An aspartate sits in a loop at the heart of this binding site on a cytoplasmic protein from Slackia, with aromatic side chains and glutamates around it. Facing it is a minibinder of 94 residues.

Target sequence: MFSRFLESEHQARKDAVDQMVLDTHSRCIRNREALQHVDRCGCFYCLAIFDPQEIEEWIEDEGGDTALCPRCEIDSVLPESDEYPLTKDFLRRMYDHWF

Starting binder sequence: GGYMKLVLLEIKYIGNTTYVYAEIEFDEREEMKEFQKLALKELRKTPEIMVLAIVFQNEKGKYIVALHLMAINYKITEEMIRELVEETEKELYQ

Predicted starting complex, target first:
Amino acid sequence: MFSRFLESEHQARKDAVDQMVLDTHSRCIRNREALQHVDRCGCFYCLAIFDPQEIEEWIEDEGGDTALCPRCEIDSVLPESDEYPLTKDFLRRMYDHWF
Amino acid sequence: GGYMKLVLLEIKYIGNTTYVYAEIEFDEREEMKEFQKLALKELRKTPEIMVLAIVFQNEKGKYIVALHLMAINYKITEEMIRELVEETEKELYQ
């Protein structure tokens, strides 16, 4: 089990950040087109920041393809965006909402 | 080999949010990777569900997909998870 048991901590963070998590997580799915238009992306699980051209694995779907991180193989890849700073600190904050 | 099993399933309802943690165990890495892709594809059909599918090899050498689900204002039941796993298994091993 990779996540700690977080019933009470999850409730407090959920109430405060539900909309930010929803908005940002939507950028991790069906993101192949977005990743073609940016120079950087980051994985919020392993905290790597890298060139989208390094991505080798995709989950193919009629609604669009989703990247898997080339380092950890997890569907947690965020393209850079004007809506959030692509930094290790931001990636860590996203990690903390899940774990 | 060539079989998978659901080895852990925990579901919590906190306020209006469902949290699910599930581990599925595989003998082969390729089965783990294909399950990861199939499960994510199916779960994304339900936009209320946020999912991460973590993949790793445990200390016994078994390959694990760990599904983390979070769904606000949406109830995920044990039956729904078991159906997901069962249908994905059929597709994986067809």
């Amino acid at each position: 089990m990779f996540s700690r048991f977080l019933e009470s901590e999850h409730q407090a963070r959920k109430d405060a950040v539900d909309q930010m998590v929803l908005d940002t997580h939507s950028r991790c799915i069906r993101n192949r087109e977005a990743l073609q238009h940016v120079d950087r992306c980051g994985c919020f699980y392993c905290l790597a920041i890298f060139d989208p051209q390094e991505i080798e694995e995709w989950i193919e779907d009629e609604g669009g393809d989703t990247a898997l991180c080339p380092r950890c193989e997890i569907d947690s890849v965020l393209p850079e965006s004007d809506e959030y700073p692509l930094t290790k600190d931001f990636l860590r904050r996203m990690y903390d909402h899940w774990f | 080999g060539g079989y998978m099993k659901l080895v852990l399933l925990e579901i919590k309802y906190i306020g209006n949010t469902t949290y699910v943690y599930a581990e599925i165990e595989f003998d082969e890495r390729e089965e783990m990777k294909e399950f990861q892709k199939l499960a994510l594809k199916e779960l994304r059909k339900t936009p209320e569900i946020m999912v991460l599918a973590i993949v790793f090899q445990n200390e016994k050498g078994k390959y694990i997909v760990a599904l983390h689900l979070m769904a606000i204002n949406y109830k995920i039941t044990e039956e729904m998870i078991r159906e997901l796993v069962e249908e994905t298994e059929k597709e994986l091993y067809q």

That aspartate is target D75, and the binder meets it with both helix 1 and strand 3. The helix also reaches target E57, I59 and E73, while strands 3 and 4 cover a patch that includes target W98 and F99. All structures and binding changes here are computed from predicted interfaces, not measured. Each variant is compared with the parent sequence, the best design up to that point.

What does E10M+A53P, in binder strands 1 and 3, do? Predicted affinity falls sharply, and the variant cannot be placed on the target with confidence. Binder E10 has no steady target contact, whereas the backbone of A53 hydrogen-bonds to target D75. Proline lacks an amide hydrogen and distorts strands, so A53P is the likelier cause, although the mutations are not tested separately.

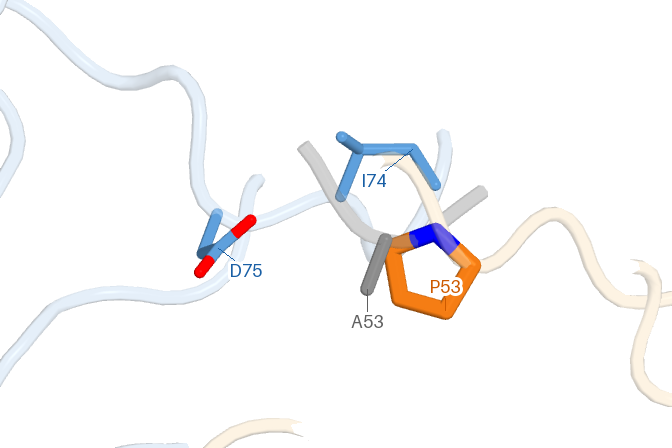
A53P is shown with target I74 and D75, with the old side chain in gray, the new one in orange and target residues in blue. Dashes in these pictures mark polar contacts in a single prediction; the description keeps to bonds found in a majority of the models.

How does R29N in helix 1 fare? It is predicted to diminish binding. Binder R29 forms a salt bridge with target E73, and the shorter, neutral asparagine makes no lasting contact. Nearby, binder K33 also loses its salt bridge to target E57 and its packing against E73, which suggests that these charged residues work as a network.

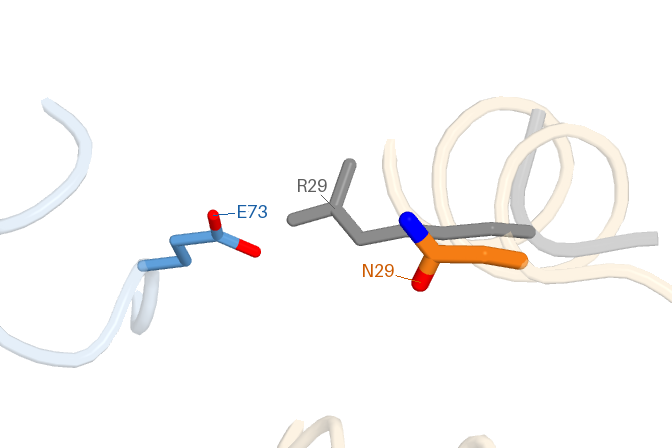
R29N is shown beside target E73.

What happens with L52F+I54V in strand 3? The modelled interface improves greatly, and this variant becomes the parent sequence. Binder F52 keeps the leucine's contacts with target F44, D75, S76, W98 and F99 and adds H25 and C28. V54 lies against target Y45, I74 and F99, as isoleucine does. The binder shifts on the target, and its M50 leaves target V21. Either the ring's reach or the valine's smaller size could be responsible, and this pair alone cannot say which.

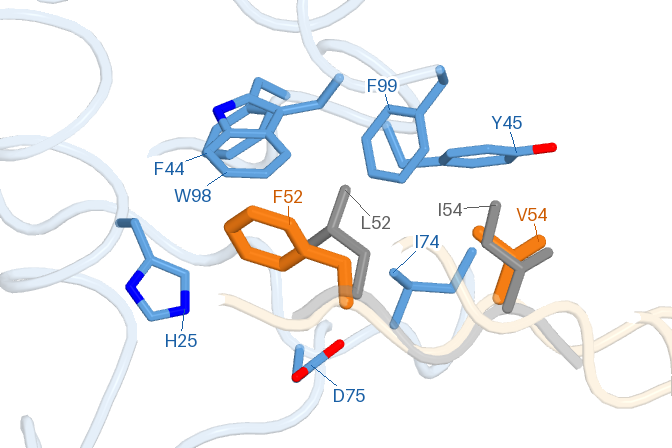
L52F+I54V is shown among target H25, F44, Y45, I74, D75, W98 and F99.

What is the effect of L40M in helix 1? Predicted binding is reduced. Binder L40 rests against target I59 and D75, but methionine keeps only I59. The branched leucine probably fills this space better than a slender, flexible chain.

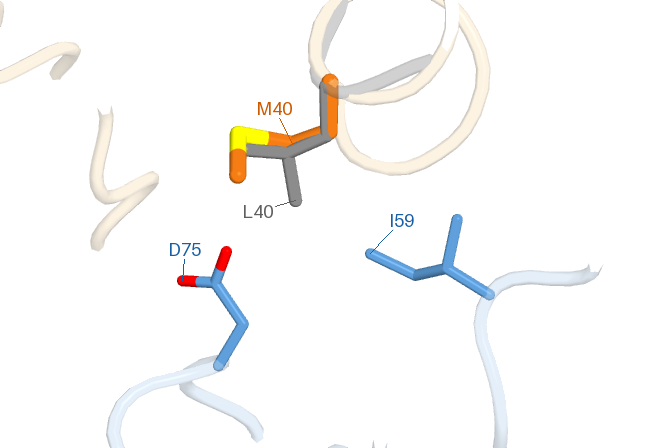
L40M appears with target I59 and D75.

How does the interface respond to F52W in strand 3? Predicted affinity falls. Tryptophan touches the same target residues as phenylalanine, including H25, F44 and W98, so the contacts do not explain the loss. The larger ring system may be an awkward fit.

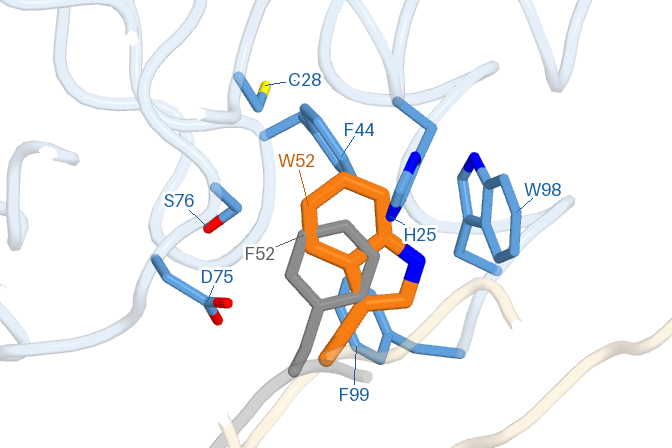
F52W is drawn with target H25, C28, F44, D75, S76, W98 and F99.

What about K33Y in helix 1? The modelled interface deteriorates. Binder K33 forms salt bridges with target E57 and E73. Tyrosine still lies against E73 and hydrogen-bonds to it, but has no charge to offer, and the salt bridge from binder R29 to E73 disappears too. This acidic patch seems to prefer a positive partner.

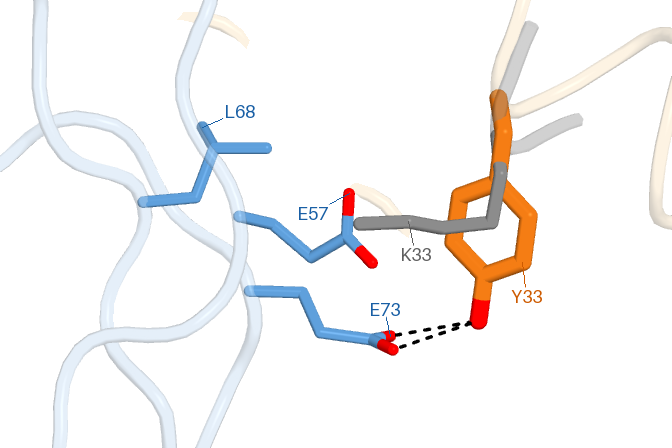
K33Y is shown near target E57, L68 and E73.

Where does N16E+L40M, in a loop and helix 1, lead? The pair is predicted to diminish binding. Binder position 16 makes no stable contact with the target as either asparagine or glutamate, and M40 again gives up target D75. Since L40M is unfavorable by itself, it may well account for the result.

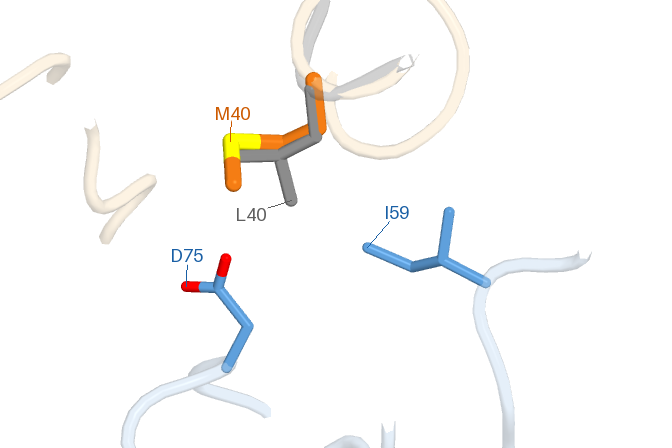
The L40M mutation of this pair is shown with target I59 and D75.

What comes of H68I in strand 4? Predicted binding is reduced. In the parent sequence, binder H68 hydrogen-bonds to the backbone of target W98 and leans on F99. Isoleucine preserves the F99 contact, but its side chain cannot hydrogen-bond. Even beside aromatic residues, an available backbone group can apparently make a polar side chain the better choice.

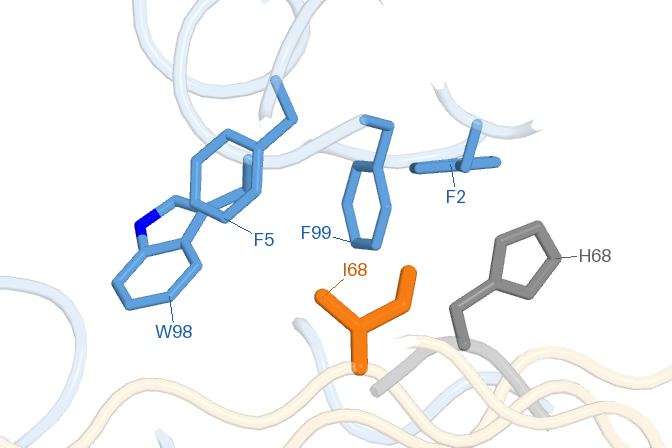
H68I appears with target F2, F5, W98 and F99.

How does V51P+I72K, in strands 3 and 4, compare? Predicted affinity falls. The backbone of binder V51 hydrogen-bonds to target H25, whereas proline loses that bond and only grazes D75. Lysine at binder position 72 gives up a faint contact with target L22, and binder M50 loses L22 as well. The missing backbone bond is a plausible cause, but either mutation could contribute.

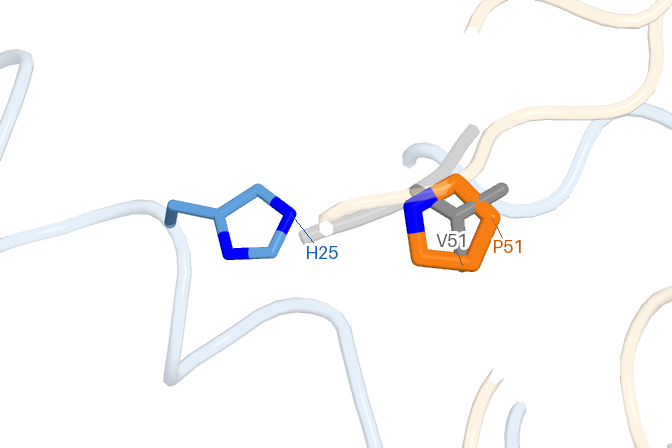
V51P is shown next to target H25.

What does A53L do in strand 3? The modelled interface deteriorates. The backbone hydrogen bond to target D75 survives, and the larger side chain gains no contact. Nothing in the contacts accounts for the decline, though extra bulk may be hard to accommodate where the strand runs so close to the target.

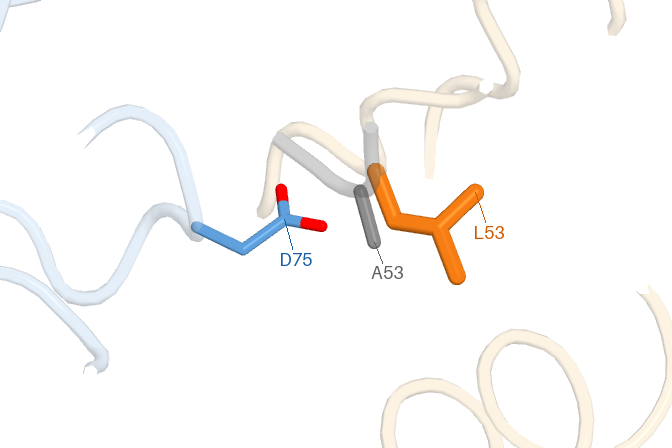
A53L is drawn beside target D75.

What follows from R44Y in helix 1? Predicted affinity rises, and Y44 joins F52 and V54 in the parent sequence. Binder R44 lies against target I29 and T66, with a hydrogen bond to T66 and a salt bridge to D75. Tyrosine keeps that packing, hydrogen-bonds to D75 and adds a backbone hydrogen bond with target R30. Binder K41 also comes to rest on target D61. A rigid ring with a polar tip may suit this partly nonpolar spot better than a flexible, charged chain.

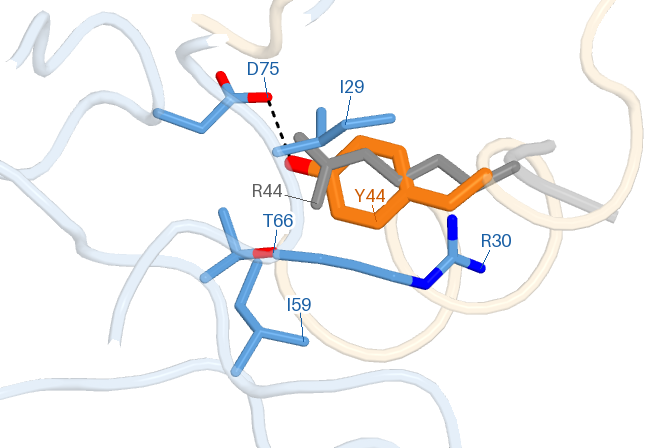
R44Y is shown among target I29, R30, I59, T66 and D75.

How does R29G+V54F, in helix 1 and strand 3, turn out? Predicted binding is greatly reduced. Glycine removes the salt bridge to target E73, while F54 meets the same target residues as valine: Y45, I74 and F99. The binder shifts, its K33 no longer packs against E73, and its H68 loses F99. The ring may push the strand out of place, but replacing R29 is already unfavorable in R29N, so the blame may be shared.

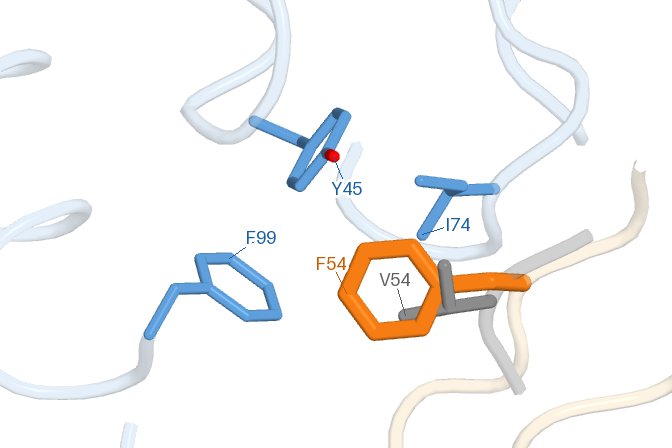
V54F appears with target Y45, I74 and F99.

What is the result of K37H in helix 1? Predicted binding is essentially unchanged, and the parent sequence keeps its lysine. Histidine maintains the packing against target E57, I59 and L68 and replaces the salt bridge to E57 with a hydrogen bond. Elsewhere, binder M50 gains target V21 and binder K41 loses target D61. Packing and a polar bond appear sufficient at position 37.

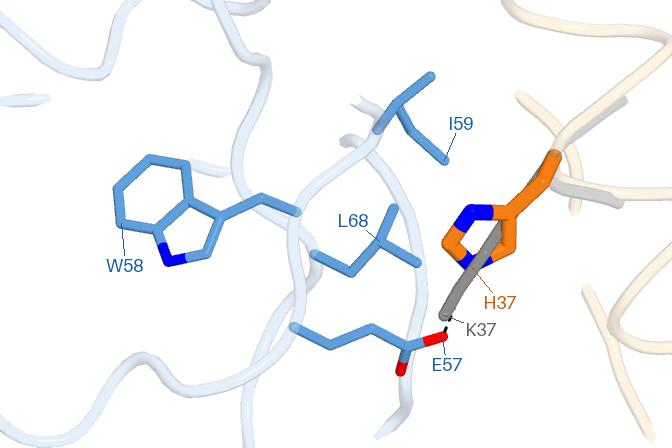
K37H is drawn with target E57, W58, I59 and L68.

What about Q36W+A53H, in helix 1 and strand 3? Predicted affinity falls steeply, and no reliable bound arrangement emerges. In the parent sequence, binder Q36 hydrogen-bonds to the backbone of target E73, and the backbone of binder A53 bonds to target D75. Larger side chains probably crowd this target loop, although their separate effects are unknown.

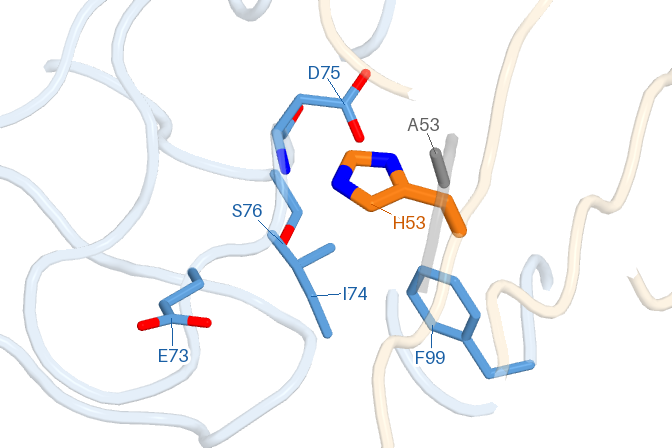
A53H is shown with target E73, I74, D75, S76 and F99, with the variant laid onto the parent's pose.

How does K33R in helix 1 fare? Predicted affinity holds about level, so K33 stays. Arginine reproduces the salt bridges to target E57 and E73. Binder K41 gains a hydrogen bond to the backbone of target E60, while binder K37 loses its packing against E57. Taken with K33Y, this suggests that positive charge matters more here than which residue supplies it.

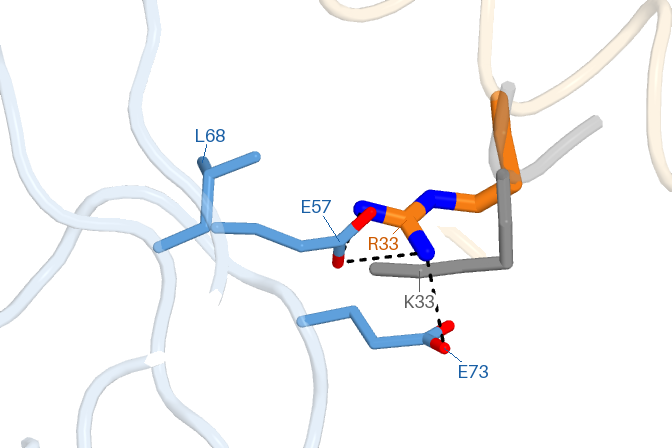
K33R appears near target E57, L68 and E73.

What happens when F52L restores the starting residue in strand 3? Predicted binding is roughly unchanged, and the parent sequence retains F52. Leucine loses target H25 and C28, and binder H68 loses its bond to the backbone of target W98, while binder M50 regains target V21. The ring's added contacts thus seem worth little. That points to I54V as the main source of the gain from L52F+I54V, with the caveat that Y44 is now present.

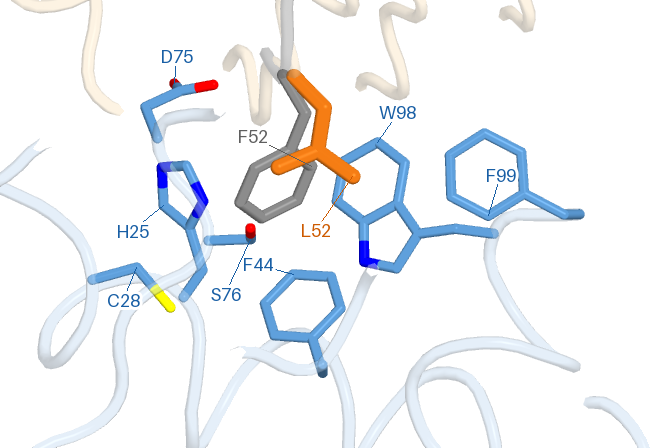
F52L is shown among target H25, C28, F44, D75, S76, W98 and F99.

What does F52N do at the same position? It is predicted to boost binding, and N52 enters the parent sequence. Asparagine stays against target H25, F44 and F99 and hydrogen-bonds to H25 and the backbone of D75. It gives up target C28, S76 and W98, while binder M50 loses target L22 and binder V51 loses its backbone bond to H25. Satisfying polar groups in this pocket, which the leucine, phenylalanine and tryptophan side chains only touch, probably outweighs those losses.

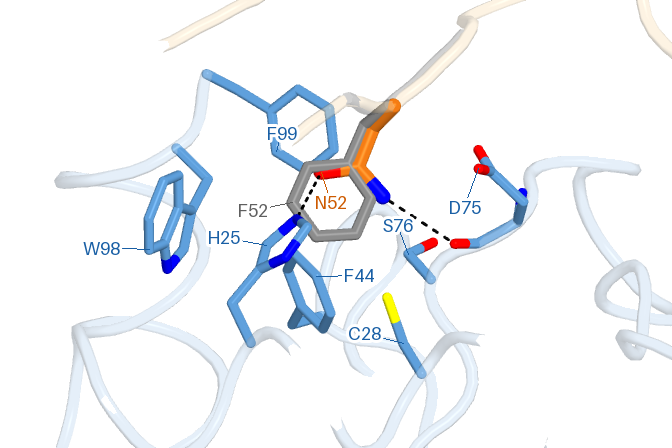
F52N is drawn with target H25, C28, F44, D75, S76, W98 and F99.

The best design overall carries R44Y+L52N+I54V relative to the start. Its predicted binding is greatly improved, and its interface is modelled with confidence.

Final binder sequence: GGYMKLVLLEIKYIGNTTYVYAEIEFDEREEMKEFQKLALKELYKTPEIMVNAVVFQNEKGKYIVALHLMAINYKITEEMIRELVEETEKELYQ

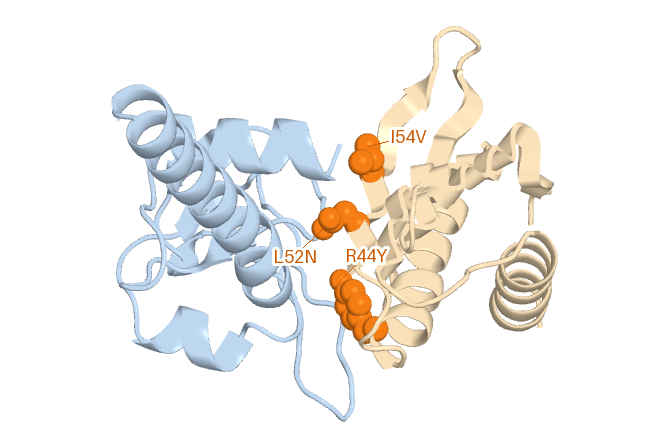
The whole final complex shows the target in pale blue, the binder in pale orange and the side chains that differ from the start as orange spheres.

The predictions favor a binder that surrounds target D75 with hydrogen bonds, from tyrosine at position 44, asparagine at 52 and the backbone of a small alanine at 53, with leucine at 40 packed alongside. They favor compact valine at 54 against target Y45, I74 and F99, although that position is never changed alone. Histidine is preferred to isoleucine at 68, and binder M50 and M70, both untested, cover target W98.

Along helix 1, the predictions favor positive charge facing target E57 and E73, with arginine at 29 and lysine or arginine at 33. Position 37 accepts lysine or histidine, and glutamine at 36 bonds to the target backbone. They argue against neutral replacements at 29 and 33, methionine at 40, tryptophan at 52 and bulk at 53. On the weaker evidence of paired mutations, they also discourage proline in strand 3 and large rings at 36 or 54. Along strand 3, modest size and well-placed polar groups appear to do more for predicted affinity than a larger contact surface.